The target is a flavin reductase from Limosilactobacillus.

Target sequence: MKEGLTVRMLIINGSPLKDGAVRAITNRFSAGAQEAGHEVIQFNAGSDPLPMLHVDHEQNFQLTNQRLSELKEQMIKADTIVFTTPLYFFGMSAQMKTVIDYMQFWTKELRKEKTAVLIAVAETDNFDNIKSEFKEIFDDLGWRFGGQVLAGKVTGPDHLRFYPEVAYELGKSL

Starting nanobody, numbered sequentially along the chain: QVQLQESGGGLVQAGGSLRLSCAASGNITVRLVLGWYRQAPGKEREFVAAIARSGRTDYADSVKGRFTISRDNAKNTVYLQMNSLKPEDTAVYYCASITSDYWGQGTQVTVSS

Co-folded model of the target and the binder:
């Protein structure tokens, strides 16, 4: 019974492309999750990027920003957090890494019971580094691994293979 | 407890056939999308075929028309029928839960010329 309960899901999209393969696959995940009755909120970190982590002239980290406050609140409230990103040189996008950088300042609030999902899209089938990096992040935060979509040999939104179905089925099963 | 157990590997002459089986246990997410990967000596592990619980399939270009993936949901078993085998199909074949990143121990397939 607990596995079928409605949860709050936050999807953090790190793709710089508004209409690319990452967004297409992510939208199918969202459709599956919504069909299962889950509340789904998306945060666009990719095509509407946050400022990179930086300091002011007095060497204070700039952590006060309306969108950052919203992201922090959404992450704290979510039962499930979905990280979706293209691979550039075998790693997450800079836009997703910006989110990860800010999360380091929120670890006290984020070390709570949550489920985490990874959606990654690449032109190759090599996902070893991205899987390892996110596993370390999830383990450090105490988050349960809820599944993944590792969409390899995807060259654009016109060649998605069966990964939209994989994403839909995963979203619906959570 | 997740377990993926491959069977059916062996030695076969070029042009021959083998049928691999993978018995899967675990929750619905583990069994949602199952597939086969292979790794030849000195090469990167590569995707071979996958099948969703719905029956939808995907194949690597190198095996299309020669390999067929199927599943029996009642037995939680996935099959890979490999026909027209070539020496370049020689590899350790791994069953995997694609959505959960669980892997079997692998079964050796050797295709002699």
């Amino acid at each position: 019974m607990k596995e079928g309960l409605t949860v709050r899901m936050l999807i953090i999209n790190g793709s710089p492309l508004k209409d690319g393969a990452v967004r297409a696959i992510t939208n199918r995940f969202s459709a599956g999750a919504q069909e299962a009755g889950h509340e789904v909120i998306q945060f666009n970190a990719g095509s509407d990027p946050l400022p990179m982590l930086h300091v002011d002239h007095e060497q204070n980290f700039q952590l006060t920003n309306q969108r950052l406050s919203e992201l922090k609140e959404q992450m704290i409230k979510a039962d499930t957090i979905v990280f979706t990103t293209p691979l550039y040189f075998f790693g997450m996008s800079a836009q997703m890494k910006t989110v990860i950088d800010y999360m380091q300042f929120w670890t006290k609030e984020l070390r709570k019971e949550k489920t985490a999902v990874l959606i990654a899209v690449a032109e190759t089938d090599n996902f070893d580094n991205i899987k390892s990096e996110f596993k370390e992040i999830f383990d450090d935060l105490g988050w349960r691994f809820g599944g993944q979509v590792l969409a390899g040999k995807v060259t654009g939104p016109d060649h998605l293979r069966f990964y939209p179905e994989v994403a839909y089925e995963l979203g619906k099963s959570l | 407890q997740v377990q993926l157990q491959e069977s059916g590997g062996g030695l076969v002459q070029a042009g021959g056939s083998l049928r691999l089986s993978c018995a899967a246990s675990g929750n619905i997410t583990v069994r949602l999308v199952l597939g086969w990967y292979r790794q030849a000596p000195g090469k990167e592990r590569e995707f071979v075929a996958a099948i969703a619980r719905s029956g939808r399939t995907d194949y690597a270009d190198s095996v299309k028309g020669r390999f067929t993936i199927s599943r029996d949901n009642a037995k939680n078993t996935v099959y890979l029928q490999m026909n027209s085998l070539k020496p370049e199909d020689t590899a350790v074949y791994y069953c995997a839960s694609i959505t959960s990143d669980y892997w079997g121990q692998g079964t050796q397939v050797t295709v002699s010329s």

All structures and binding effects described here were computed, and none has been tested by experiment.

## Round 1: L32F, S100V

The nanobody's Leu32, in CDR1, rested against the target's helical residues Glu169, Leu170 and Ser173, while Ser100 in CDR3 grazed Phe145 and Gln148. With both mutated, predicted binding was weaker.

Phe32 only brushed Glu169, Val100 stayed marginal, and the binder's Ile98 lost its backbone hydrogen bond to the target's Gln148. The rigid ring may have fitted the helix poorly. The starting design remained the template for further mutations.

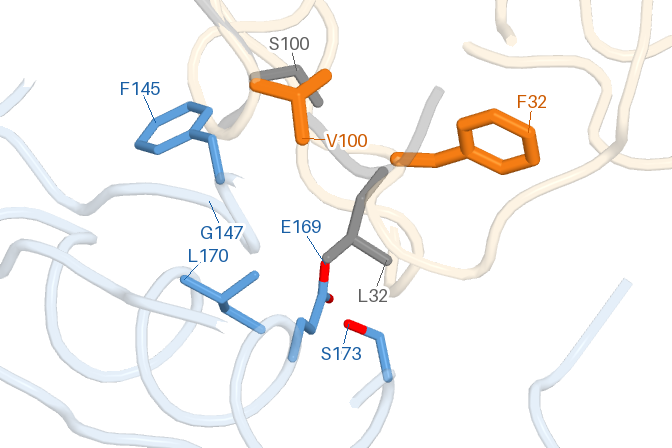
L32F and S100V near the target's Phe145, Glu169 and Leu170, with old side chains in gray, new ones in orange and target residues in blue. Only one of the repeated predictions is pictured each time, with dashes for its possible hydrogen bonds; the description keeps to bonds found in a majority of the models.

## Round 2: D58Y, T99V

Asp58 in CDR2 formed a salt bridge with the target's Arg161 and touched Phe162. Thr99 in CDR3 bonded backbone to backbone with the target's Gln148. The variant scored about level with the template and was not adopted.

In a shifted pose, Tyr58 lay against Phe162 and Glu165, and Val99 kept the backbone bond while reaching Leu170. These gains may have offset losing the salt bridge and the bond from the binder's Ser54 to the target's Glu165.

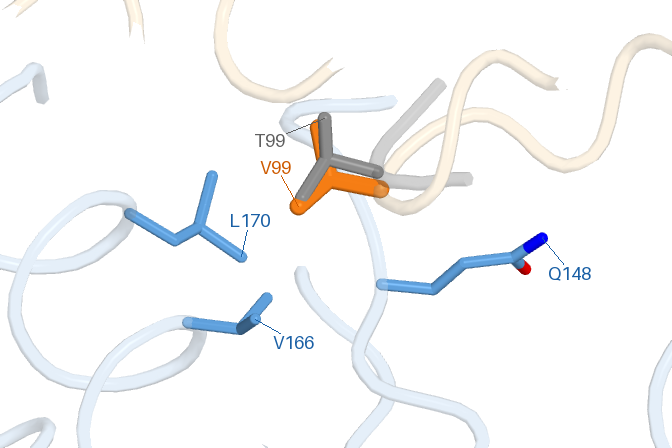
T99V beside the target's Gln148, Val166 and Leu170.

## Round 3: L32F, A52G, D101L

Alongside the Leu32 mutation, this round changed Ala52, a CDR2 residue skimming the target's Phe162 and Glu165, and Asp101, CDR3's salt-bridge partner for the target's Lys131. The result was far inferior by the score.

No reliable complex emerged, so contacts could not explain it, though leucine cannot replace aspartate's charge.

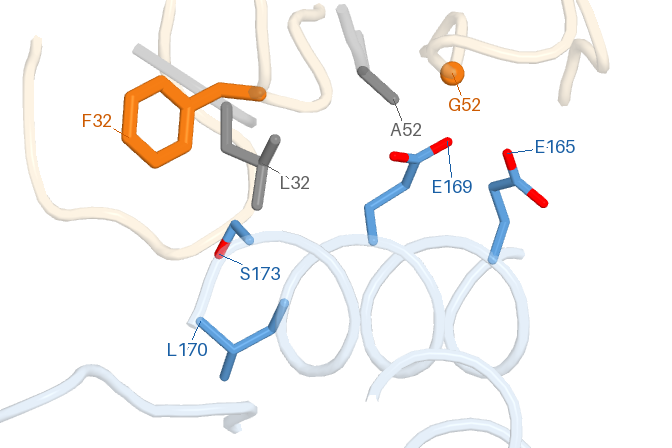
L32F and A52G with the target's Glu165, Glu169, Leu170 and Ser173.

## Round 4: T29N, T99M, D101Y

Thr29 in CDR1 lightly touched the target's Gly146, Leu170 and Ser173, while Thr99 and Asp101 tied CDR3 to Gln148 and Lys131. Predicted binding became much weaker.

The binder's placement was uncertain. Removing the charge at position 101 was again a suspect, but never an isolated one.

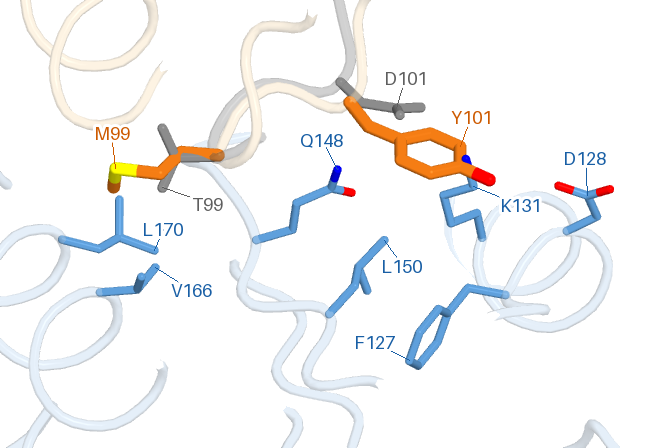
D101Y and T99M, overlaid on the template's pose, near the target's Lys131, Gln148 and Leu170.

## Round 5: A52L, R53K, R56G

In CDR2, Ala52 hardly reached the target's Phe162 and Glu165, Arg53 grazed Glu169, and Arg56 formed a salt bridge with Glu165. Predicted binding was stronger, and this variant became the template.

Leu52 nestled against Phe162, Glu165, Val166 and Glu169, whereas Lys53 had no steady contact and Gly56 very little. Covering that partly hydrophobic patch probably outweighed the lost salt bridge, although the mutations were not tested separately.

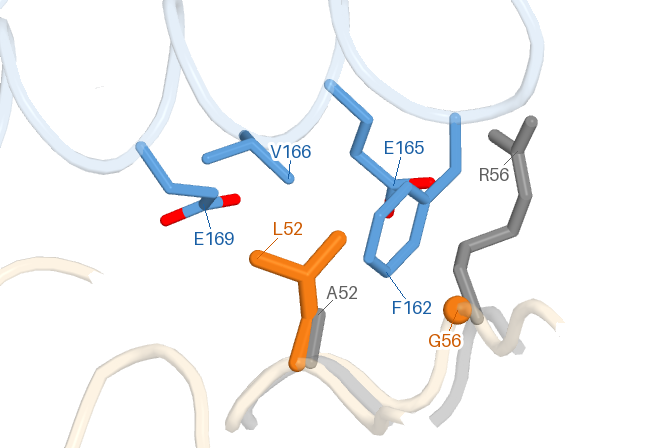
A52L and R56G facing the target's Phe162, Glu165, Val166 and Glu169.

## Round 6: A50Y, D58H

Both Ala50 and Asp58 in CDR2 touched the target's Phe162, and Asp58 also paired with Arg161. Mutating them gave a design inferior by the score.

Tyr50 reached Phe162 and Val166, but the binder's Leu52 lost hold of those same residues, suggesting competition for space. His58 kept only Phe162, and the binder's Ser54 no longer bonded to Glu165.

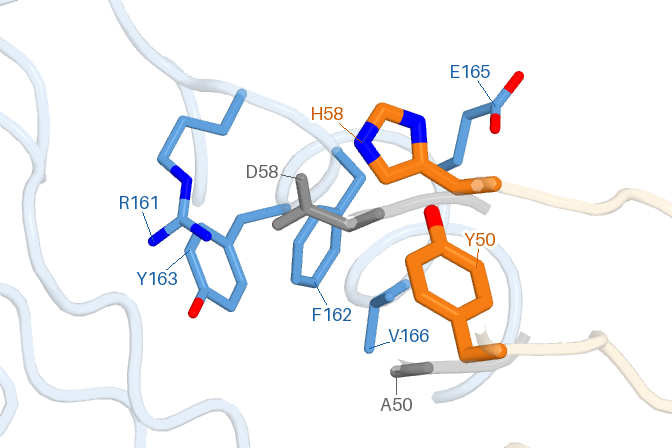
A50Y and D58H around the target's Arg161, Phe162 and Val166.

## Round 7: T29K, S54R, D58S

Thr29 skimmed the target around Gly146 and Ser173, Ser54 in CDR2 hydrogen-bonded to Glu165, and Asp58 paired with Arg161. Their replacement weakened predicted binding.

Arg54 found a salt bridge with Glu169 but sat near the target's Lys172, and Lys29 approached its Arg144. Repulsion between these positive charges, plus Ser58's inability to bridge to Arg161, likely outweighed the gain.

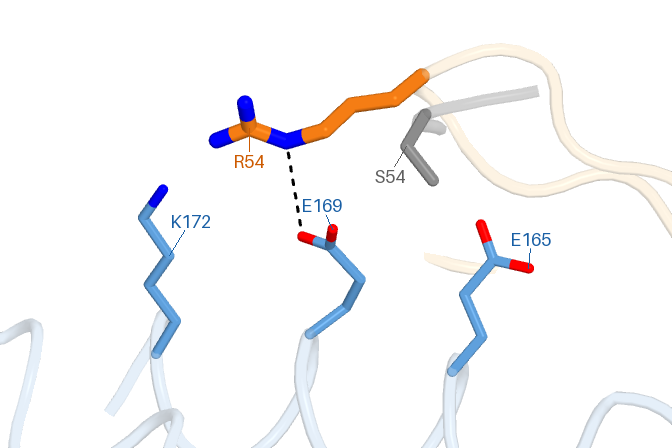
S54R among the target's Glu165, Glu169 and Lys172.

## Round 8: L32I, V33L

In CDR1, Leu32 contacted the target's Glu169 and Leu170, and Val33 contacted Val166. The mutated design was superior by the score and took over as the template.

Ile32 added Val166 to its contacts, and Leu33 extended to Phe162. Elsewhere, the binder's Ile28 met Ser173 and its Lys53 formed a salt bridge with Glu169, although Ala50 let go of Phe162 and Leu52 of Glu169. Modest aliphatic reshaping seemed to suit the helix surface.

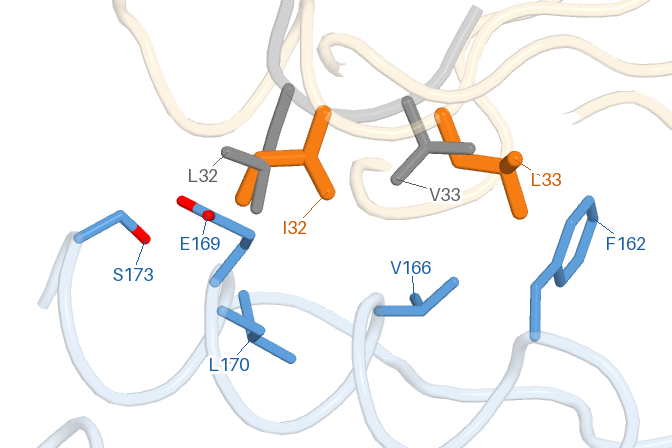
L32I and V33L against the target's Phe162, Val166, Glu169 and Leu170.

## Round 9: S54A, S100D, D101P

Ser54 bonded to the target's Glu165, Ser100 brushed Phe145, and Asp101 paired with Lys131. The variant proved far inferior by the score.

It had no dependable modeled pose. Plausibly, losing the hydroxyl at 54 and the charge at 101 removed polar anchors, while proline constrained CDR3.

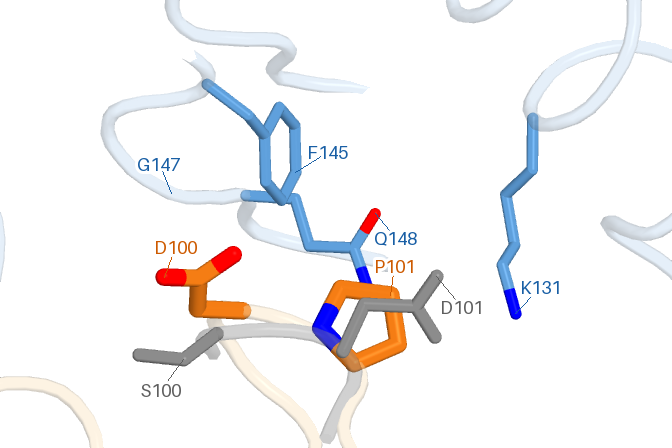
S100D and D101P, superimposed on the template's pose, near the target's Lys131, Phe145 and Gln148.

## Round 10: D58Y, S100T

Asp58 still engaged the target's Arg161 and Phe162, while Ser100 had only a glancing contact with Phe145. This pair of mutations made predicted binding weaker.

Thr100 behaved much like serine. Tyr58 retained Phe162 but not the salt bridge, and the binder's Leu52 slipped off Val166. Position 58 was the likelier cause, without the offsetting contacts seen in round 2.

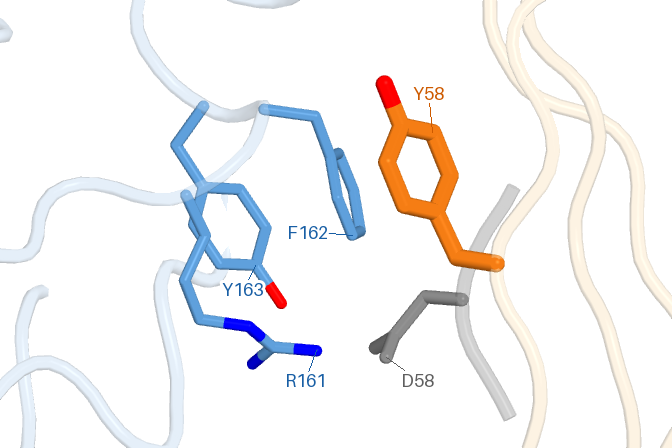
D58Y next to the target's Arg161, Phe162 and Tyr163.

## Round 11: T29Y, L52W

By now Thr29 hydrogen-bonded to the target's Ser173, and Leu52 sat against Phe162, Glu165 and Val166. With aromatics at both positions, predicted binding was far weaker.

The complex could not be modeled with confidence. Either ring may have been too bulky for its site.

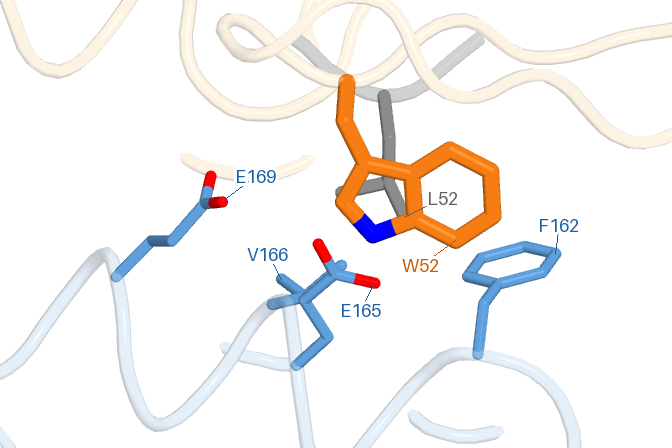
L52W with the target's Phe162, Glu165, Val166 and Glu169.

## Round 12: S54D, Y59F, T99S

Ser54 bonded to the target's Glu165 and Thr99 to the Gln148 backbone, while Tyr59 in CDR2 had no lasting target contact. By the score, the variant was inferior.

Ser99 preserved the backbone bond, and Phe59 stayed uninvolved. Asp54, however, put a negative charge near Glu165 and Glu169, making repulsion the likeliest explanation.

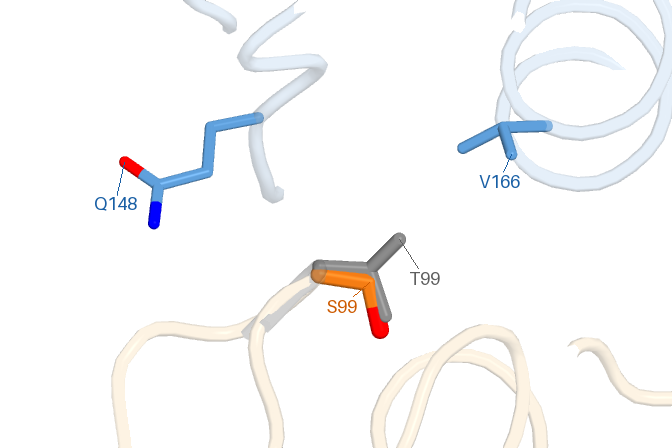
T99S beside the target's Gln148 and Val166.

## Round 13: T29G, S54I

Thr29 and Ser54 made hydrogen bonds to the target's Ser173 and Glu165, respectively. Replacing both left predicted binding much weaker.

No trustworthy pose was available to inspect. Neither new residue has a hydroxyl, so losing those bonds may have contributed.

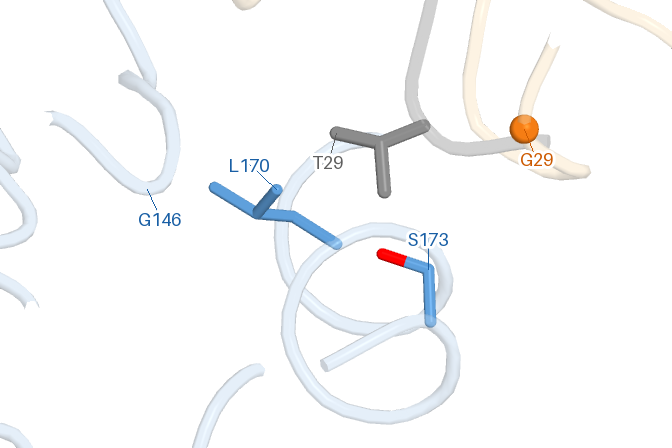
T29G, placed on the template's pose, near the target's Gly146, Leu170 and Ser173.

## Round 14: G56N, T99I, D101E

Gly56 scarcely touched the target's Phe162, Thr99 bonded to the Gln148 backbone, and Asp101 paired with Lys131. Predicted binding was essentially unchanged, and the template stayed.

Asn56 hydrogen-bonded to Glu165, Ile99 kept the backbone bond, and Glu101 retained the salt bridge while also bonding to Gln148. The binder's Ile28 lost Ser173. Preserving the anchors probably made these changes tolerable, but the extra bonds brought no net benefit.

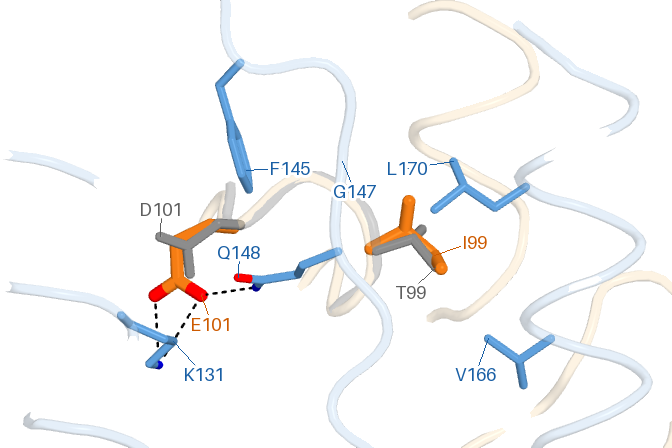
T99I and D101E near the target's Lys131, Gln148 and Leu170.

## Round 15: I98Q, S100Y

In CDR3, Ile98 made a backbone hydrogen bond to the target's Gln148, and Ser100 grazed Phe145. The new design came out inferior by the score.

Gln98 kept the bond and Tyr100 leaned against Phe145, so the contacts did not explain the decline.

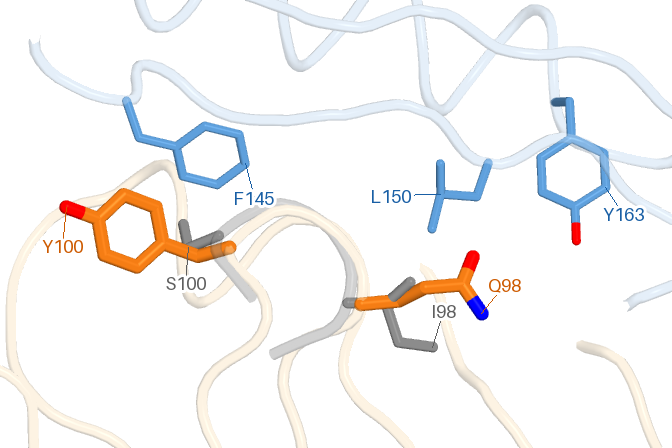
I98Q and S100Y with the target's Phe145, Leu150 and Tyr163.

## The final design

The best design came from round 8 and carried L32I, V33L, A52L, R53K and R56G. Its interface was confidently modeled, and its predicted binding was far stronger than the starting nanobody's.

Final sequence: QVQLQESGGGLVQAGGSLRLSCAASGNITVRILLGWYRQAPGKEREFVAAILKSGGTDYADSVKGRFTISRDNAKNTVYLQMNSLKPEDTAVYYCASITSDYWGQGTQVTVSS

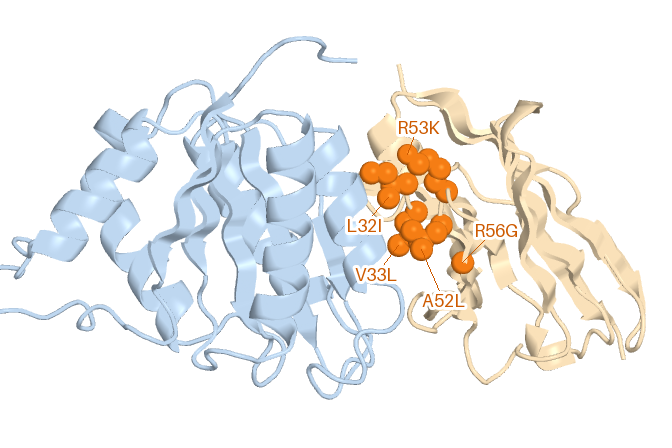
The final complex, with the target in pale blue, the binder in pale orange and side chains that differ from the start as orange spheres.

## What this target wants

The predictions favor medium-sized aliphatic side chains at binder positions 32, 33 and 52, covering the target's Phe162, Val166 and Leu170. Variants with aromatics at 32, 50 or 52 scored lower.

Around that core, they favor small hydroxyl residues at 29 and 54 for the target's Ser173 and Glu165, aspartate at 58 for Arg161, and an acidic residue at 101 for Lys131. The binder's Lys53 complements Glu169, and its Ile28 touches Ser173. Positions 98 and 99 hold Gln148 through backbone bonds, with valine or isoleucine tolerated at 99.

Because mutations always came in groups, these preferences are inferences. They argue against stripping the polar anchors, adding positive charge at 29, or placing either charge at 54, where both acidic and basic target residues lie close.